Researcher: Which surface of the target, an APCDD1 domain-containing protein, does this nanobody cover?

The target is: MSLRLPMNLLFACIALPAHADTTVTAIQGTWVTTILESPTPGGGPPAYVRQTTSFDKEQQTLTVEAFSDPSGTQPLFRYDSFGPFTDIGPWEAVPRARALDLENDSSVVTIFVDAPDLWRAISLANCDLTVGVGIDITDCVNGPPFAVTDCIDMDIVLVDLEGTRLRYGGGENVNRCITRPTEVSETAFFKVE

The starting nanobody is: QVQLVESGGGSAQPGGSLRLSCAVSGSLSGLIYVGWFRQAPGKQRELVARIYAHFDSTNYADSVKGRFTISRDNGWNTVYLQSNSLKPEDSAVYYCNVLKWKEGEYLAEHYWGQGTQVTVSS

In silico complex, binder last:
């Protein structure tokens, strides 16, 4: 007569997924959102927004494109930033997330339409904007959505277990110039293949 | 999350006045504007007035210019619509609206109250 421990208590076929923390290697490359609808700050028809971010060694870029059409063929404006990032390491407030400090050496807006009410509504009323001309907005922007153009952006990144989706930090009432987010944004960037 | 509660609706005579109030609570980080919209039966919701967070600039529908005035308290806790010289065509449900940036994003989002009825006798 053999005594055996019943394996039924261990058959929990629930294999916990491997906990792959987001690494600097995992974030490398180019990531893009789908085109997302946004209410237009000045009213009227919605805008359509696509974001592209890249990580190349210790450099990062962000491009925000706003269009008047859902197919992304009629541009309203474009924002481009780039600069270094510093790898801070794992972020305990969000499982698997990695803390990064991002700096903008350049923060440029190019407008494609003459829409003064729109530029005011995105905090660019003090910028000398000319259609088709890129302008560094660091010294003239005066509010959202560009809250981190002149500070160190204390952010987080989370790459999913498949390595195909990247999210930045999110949450309410977070000033990333002084406080690191404790949750991720709903907006997902997808790896470009 | 933003919560909006309208008050001050009711019945008025032609040429009368009503003062609508919108109690605003929750985060207003990234506020673009607070506004009033209205919707009459069988019609689309339309802008009445809004006040922008930057410089308190205002925007009015042509149909209400010179008759309606939007204002706010210092803390954005309450936004008012003073509605003077009311006409039967001003009868509608009036909605308070917030437009703000989503935190840390380049996307904006509307928040709406439940509405308050304004009825101007014909």
């Amino acid at each position: 007569m053999s005594l055996r421990l019943p394996m039924n208590l261990l058959f929990a076929c629930i294999a916990l997924p491997a906990h792959a923390d987001t690494t600097v290697t995992a974030i490398q490359g180019t990531w893009v959102t789908t085109i997302l609808e946004s209410p237009t700050p000045g009213g009227g028809p919605p805008a359509y927004v696509r974001q592209t971010t890249s990580f190349d060694k210790e450099q990062q870029t962000l491009t925000v494109e706003a269009f008047s059409d859902p197919s992304g063929t009629q541009p309203l404006f474009r924002y481009d930033s780039f600069g270094p990032f510093t790898d801070i390491g794992p972020w305990e407030a969000v499982p698997r997330a990695r803390a990064l400090d991002l700096e903008n050496d350049s923060s440029v807006v190019t407008i494609f339409v003459d829409a003064p009410d729109l530029w005011r509504a995105i905090s660019l009323a003090n910028c000398d904007l000319t259609v088709g001309v890129g302008i560094d907005i660091t010294d003239c922007v005066n509010g959202p959505p560009f809250a981190v153009t002149d500070c160190i952006d204390m952010d987080i990144v989370l790459v999913d277990l498949e390595g195909t989706r990247l999210r930045y930090g999110g949450g309410e009432n977070v000033n990333r110039c002084i406080t690191r987010p404790t949750e991720v944004s709903e907006t997902a960037f997808f790896k470009v293949e | 999350q933003v919560q909006l509660v309208e008050s001050g609706g009711g019945s008025a005579q032609p040429g009368g006045s009503l003062r609508l109030s919108c109690a605003v609570s929750g985060s207003l980080s990234g506020l673009i504007y607070v506004g009033w919209f209205r919707q009459a039966p069988g019609k689309q919701r339309e802008l009445v007035a809004r006040i922008y967070a930057h410089f308190d600039s205002t925007n009015y529908a042509d149909s209400v210019k010179g008759r309606f005035t939007i204002s706010r308290d210092n803390g954005w806790n309450t936004v008012y619509l003073q509605s003077n010289s009311l006409k039967p065509e001003d009868s509608a449900v009036y909605y308070c609206n917030v437009l703000k940036w989503k935190e840390g994003e380049y996307l904006a989002e509307h928040y709406w109250g439940q509405g308050t009825q304004v009825t101007v006798s014909s």

Modeller: It covers strands bearing target Leu36, Val49, Leu62 and Val64, the helix around Arg120, and loops including Pro39 to Gly43, Asn142 to Ala147 and Glu172 to Val174. Numbering is sequential along each chain, with no antibody scheme applied. Nothing here is measured: structures and effects on binding are all model predictions.

Researcher: Each round modifies the best nanobody so far, the incumbent. Does Leu107 to Phe, in CDR3, raise binding?

Modeller: It doesn't; predicted binding falls sharply. Binder Leu107 rests against target Leu36 and Val49, while the variant cannot be placed reliably. A rigid ring may be too bulky for that spot.

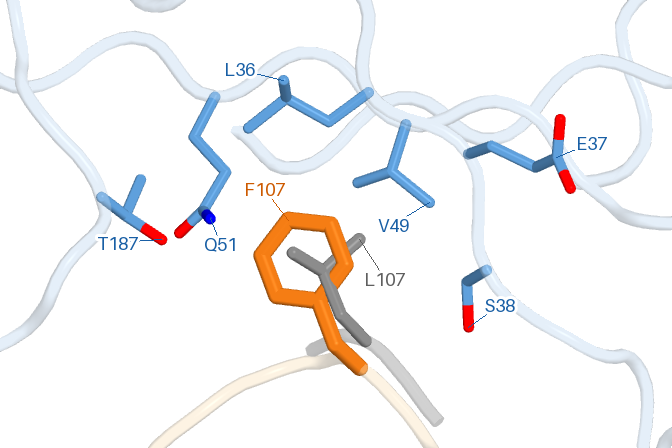
Leu107 to Phe, with the old side chain gray, the new one orange and target residues blue, including Leu36, Ser38 and Val49. Dashes in these pictures mark polar contacts in a single prediction; the text follows the consensus of the predictions, so the two can differ.

Researcher: In the model, do Lys102 to Arg and Glu105 to Tyr, both in CDR3, tighten or loosen the complex?

Modeller: They loosen it greatly. Binder Lys102 forms a salt bridge with target Glu186, and binder Glu105 hydrogen-bonds to target Ser185 and Thr187. The variant has no dependable placement. Arginine keeps the charge, so the lost carboxylate is a plausible cause, though the pair cannot be separated.

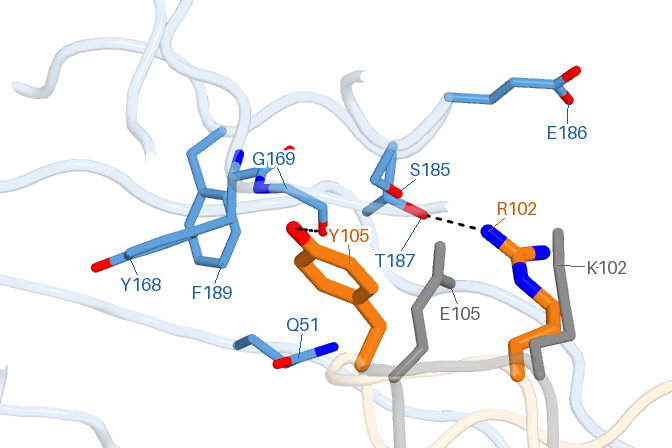
Lys102 to Arg and Glu105 to Tyr, with target Ser185, Glu186 and Thr187.

Researcher: Is Arg50 to Thr with Ser57 to Ile, in CDR2, an upgrade or a downgrade?

Modeller: A large predicted downgrade. Binder Arg50 hydrogen-bonds to the backbone of target Gly42, while binder Ser57 has no consistent partner. Threonine may be too short to reach that backbone, but the new contacts are too uncertain to tell.

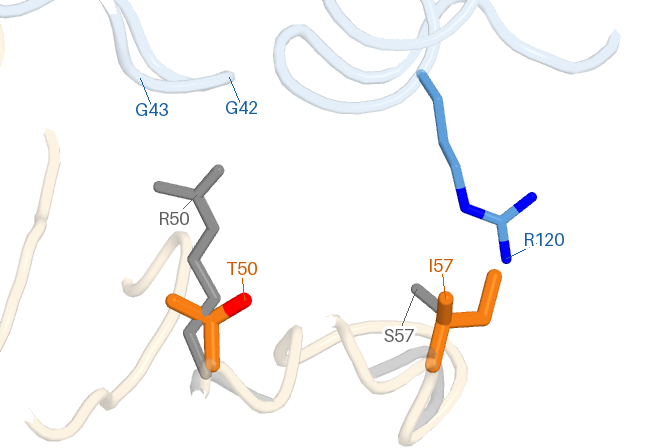
Arg50 to Thr and Ser57 to Ile, overlaid on the incumbent's pose, with target Gly42, Gly43 and Arg120.

Researcher: Do Trp101 to Gln and Tyr106 to Ile, in CDR3, raise binding?

Modeller: No, they lower predicted binding steeply. Binder Trp101 lies against target Pro41, Ile122, Pro144 and Pro145, and binder Tyr106 against target Leu62, Val64, Pro145 and Phe146. Broad rings suit such nonpolar surfaces. Removing both probably sacrifices much of that fit, and no convincing arrangement emerges.

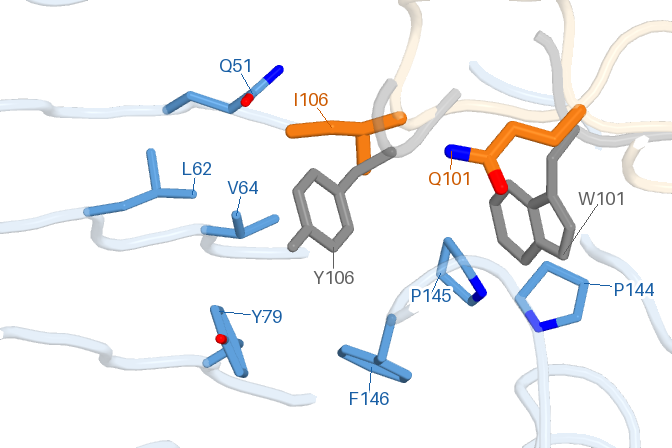
Trp101 to Gln and Tyr106 to Ile, overlaid on the incumbent's pose, with target Leu62, Val64, Pro144, Pro145 and Phe146.

Researcher: Does Gly30 to Met, in CDR1, tighten or loosen the modelled complex?

Modeller: It loosens it greatly. Binder Gly30 only grazes target Pro144, and the variant's position is unresolved. So faint a contact explains little; perhaps the loop needs glycine's flexibility or lacks room for a side chain.

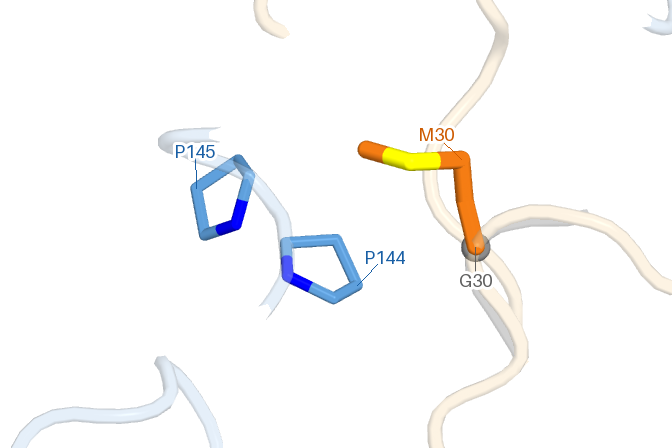
Gly30 to Met, overlaid on the incumbent's pose, with target Pro144 and Pro145.

Researcher: Is Phe55 to Asp, in CDR2, an upgrade or a downgrade?

Modeller: A predicted upgrade, and it becomes the incumbent. Binder Phe55 leans on target Arg120, whereas Asp55 only brushes it, and binder Glu103 loses a hydrogen bond to the backbone of target Asn173. The contacts don't explain the gain, though a negative charge near arginine may attract without close contact.

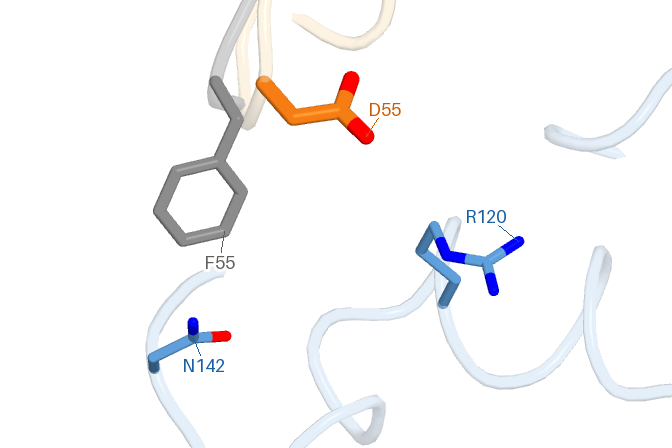
Phe55 to Asp, with target Arg120 and Asn142.

Researcher: Do Glu103 to Phe and Tyr106 to Glu, in CDR3, raise binding?

Modeller: They don't; computed binding drops far below the incumbent's. Binder Glu103 touches target Gly171, and binder Tyr106 occupies its nonpolar patch, now including target Tyr79. The variant has no trustworthy placement. Burying a carboxylate in that patch is probably costly, although Phe103 may contribute.

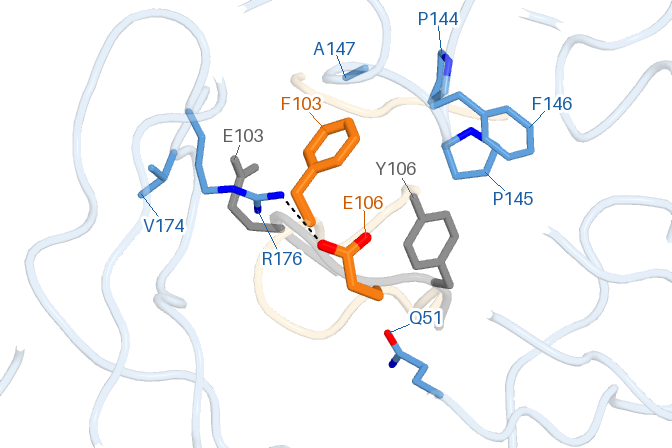
Glu103 to Phe and Tyr106 to Glu, with target Pro144, Pro145, Phe146 and Val174.

Researcher: Do Tyr33 to Lys, in CDR1, and Tyr106 to Ser tighten or loosen the complex?

Modeller: They loosen the modelled complex severely. Binder Tyr33 only skims target Pro41, while serine could hardly cover the patch beneath binder Tyr106. The new contacts are undetermined. Every variant lacking that ring fares badly, which suggests it matters, but each carries a second replacement.

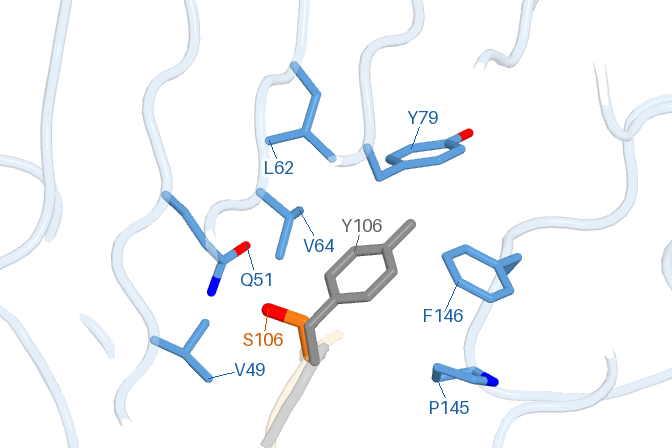
Tyr106 to Ser, overlaid on the incumbent's pose, with target Leu62, Val64, Tyr79, Pro145 and Phe146.

Researcher: Is Arg50 to Asn with Asp55 to Ser an upgrade or a downgrade?

Modeller: A predicted downgrade. Binder Arg50 lightly touches target Gly42 and Gly43, and Asn50 reaches only Gly42. Binder Ser55 brushes target Arg120 as aspartate does, but without the charge, which may weaken attraction. Binder Tyr52 also loses its hydrogen bond to the target Pro41 backbone, and binder Tyr106 leaves target Tyr79.

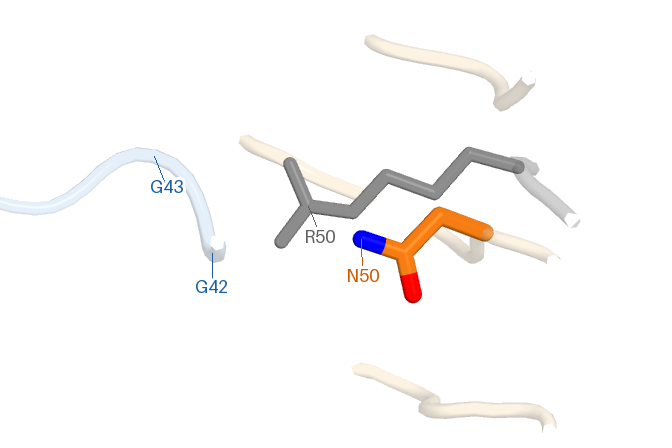
Arg50 to Asn, with target Gly42 and Gly43.

Researcher: Do His54 to Asn, in CDR2, and Leu99 to Trp, in CDR3, raise binding?

Modeller: They do in the prediction, and both join Asp55 in the incumbent. Binder Leu99 meets target Pro39 and Pro41; tryptophan adds Thr40 and Gly42, plausibly because a flat ring covers more of this loop. Binder position 54 shifts from target Arg120 to Asn142.

Elsewhere, binder Ile32 gains target Ala121, and binder Tyr33 hydrogen-bonds to the target Gly42 backbone. Binder Tyr52 trades its bond to target Pro41 for contact with Arg120, and binder Tyr106 loses target Tyr79. Neither replacement can take sole credit.

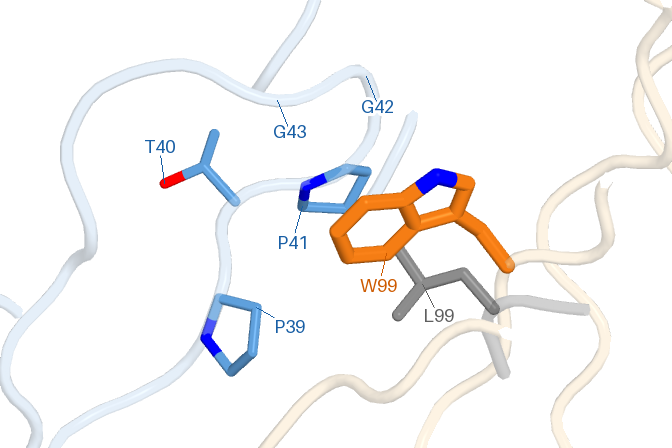
Leu99 to Trp, with the target loop from Pro39 through Gly43.

Researcher: Does Ser29 to Asn, in CDR1, tighten or loosen the complex?

Modeller: Neither; modelled binding is about the same, so Ser29 stays. Either small polar side chain sits against target Asn173. The salt bridge from binder Lys102 to target Glu186 disappears, suggesting that it is dispensable.

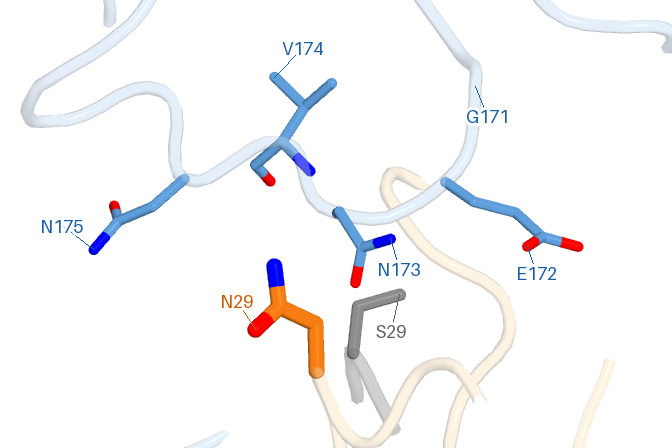
Ser29 to Asn, with target Glu172, Asn173 and Val174.

Researcher: Is Ser57 to Lys, in CDR2, with Ala108 to Thr, in CDR3, an upgrade or a downgrade?

Modeller: A large predicted downgrade. Binder Thr108 keeps alanine's backbone bond to target Ser38 and adds hydrogen bonds to Ser38 and the Pro39 backbone. Binder Trp99 and His110 also gain contacts, but binder positions 32 and 108 both lose target Pro41. Where binder Ser57 grazes target Arg120, lysine presses a positive charge against it. Repulsion and lost packing may outweigh the added bonds.

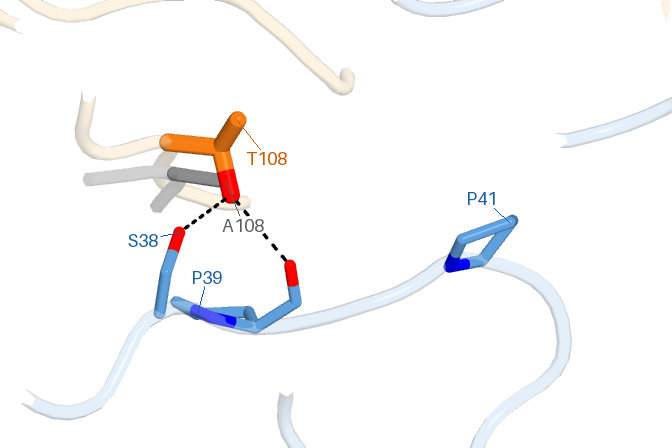
Ala108 to Thr, with target Ser38, Pro39 and Pro41.

Researcher: Do Lys100 to Arg and Gly104 to Arg, in CDR3, raise binding?

Modeller: They do raise predicted binding, and both enter the incumbent. Binder Lys100 has no stable partner, whereas Arg100 forms a salt bridge with target Glu172. Binder Gly104 scarcely meets target Arg176; Arg104 lies against target Tyr168 and bonds through its backbone to target Gln51, as binder Glu105 now does too. Binder Glu103 moves from target Gly171 to Pro144. Together, the gains apparently outweigh placing Arg104 near the like charge of target Arg176.

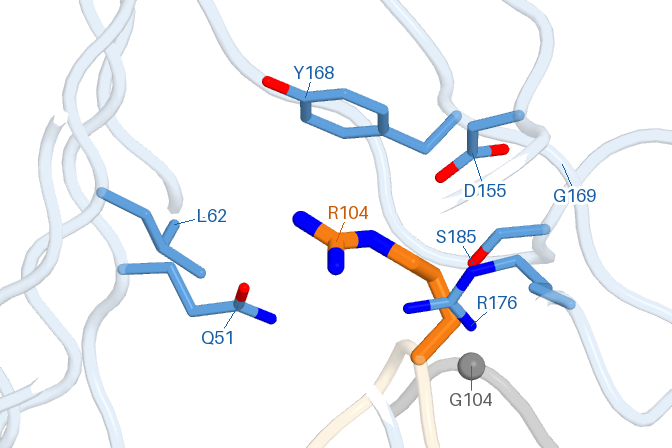
Gly104 to Arg, with target Gln51, Asp155, Tyr168 and Arg176.

Researcher: Does Tyr52 to Lys, in CDR2, tighten or loosen the modelled complex?

Modeller: It loosens it. Both side chains contact target Arg120, but a positive amine probably suits that neighbour less than a neutral ring does. Binder Tyr33 and Asn54 lose their bonds to the backbones of target Gly42 and Arg120, while new bonds form to target Asn142 and Asn173.

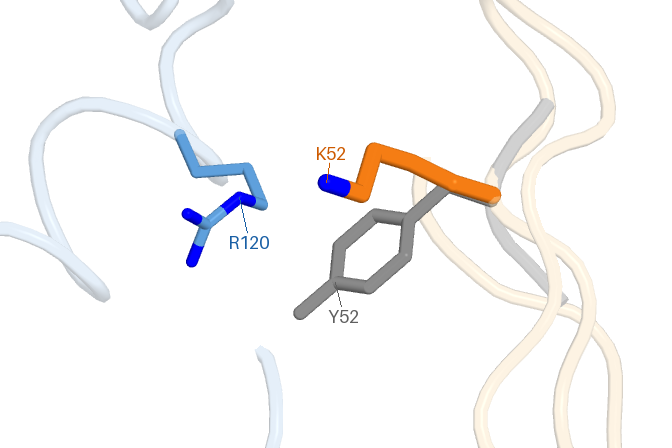
Tyr52 to Lys, with target Arg120.

Researcher: Is Trp101 to Tyr with Arg104 to Phe an upgrade or a downgrade?

Modeller: A computed downgrade. Binder Tyr101 keeps target Ile122, Pro144 and Pro145 but loses tryptophan's contact and hydrogen bond with Ala121. Binder Phe104 exchanges target Gln51 and Tyr168 for packing against Ala147, Val174 and Arg176, and the CDR2 hydrogen bonds rearrange. Either replacement could be responsible.

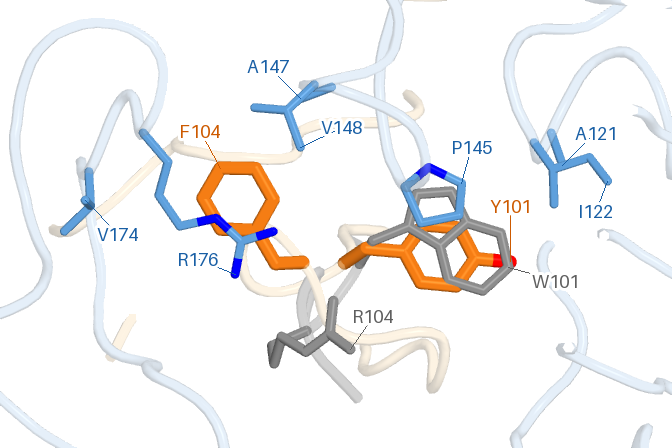
Trp101 to Tyr and Arg104 to Phe, with target Ala121, Ile122, Pro145, Ala147, Val174 and Arg176.

Researcher: Does Tyr52 to Val raise binding?

Modeller: It doesn't; predicted binding is essentially flat, and Tyr52 stays. Valine still touches target Arg120, so a ring seems unnecessary. Binder Asn54 and Trp99 gain contacts, while binder Arg100 loses its salt bridge and binder Tyr33 its bond to target Gly42. The Lys52 variant loses that bond too, so charge is the likelier explanation for lysine's penalty.

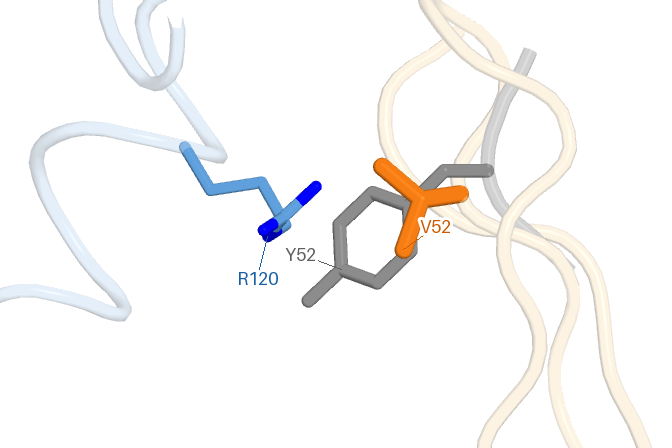
Tyr52 to Val, with target Arg120.

Researcher: Which design is best overall?

Modeller: The one carrying His54 to Asn, Phe55 to Asp, Leu99 to Trp, Lys100 to Arg and Gly104 to Arg. It is predicted to bind far better than the start, with a confidently modelled interface in which binder Asp55 forms a salt bridge with target Arg120.

Its sequence is: QVQLVESGGGSAQPGGSLRLSCAVSGSLSGLIYVGWFRQAPGKQRELVARIYANDDSTNYADSVKGRFTISRDNGWNTVYLQSNSLKPEDSAVYYCNVWRWKEREYLAEHYWGQGTQVTVSS

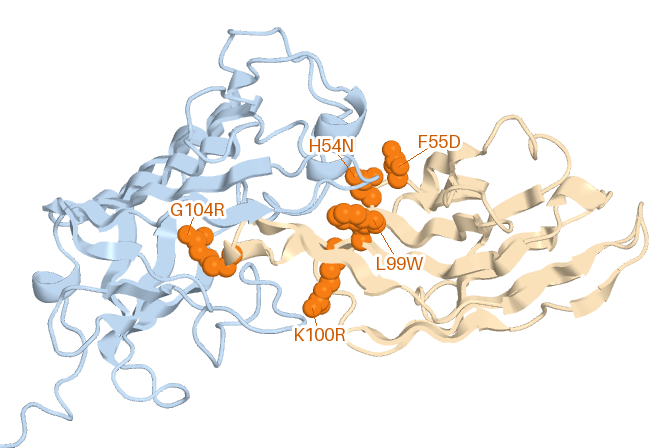
The whole final complex, target pale blue and binder pale orange, with side chains that differ from the start as orange spheres.

Researcher: What does this target want from a binder?

Modeller: The predictions favor an interface carried by large nonpolar CDR3 side chains: binder Trp99 on the target loop around Pro41, binder Trp101 between target Ile122 and Pro145, binder Tyr106 over target Leu62, Val64 and Phe146, and binder Leu107 against target Leu36 and Val49.

Around that core, they favor an acid at binder 55 and neutral residues at binder 52 and 57, all facing target Arg120. Binder Asn54 supplies hydrogen bonds, and binder Arg100 and Arg104 reach target Glu172 and Tyr168, though these, like Trp99, are supported only by paired replacements.

They disfavor phenylalanine at binder 107, methionine at binder 30 and added positive charge beside target Arg120. Less certainly, they argue against giving up binder Arg50, Trp101, Glu105 or Tyr106, or trading contact with target Pro41 for extra hydrogen bonds.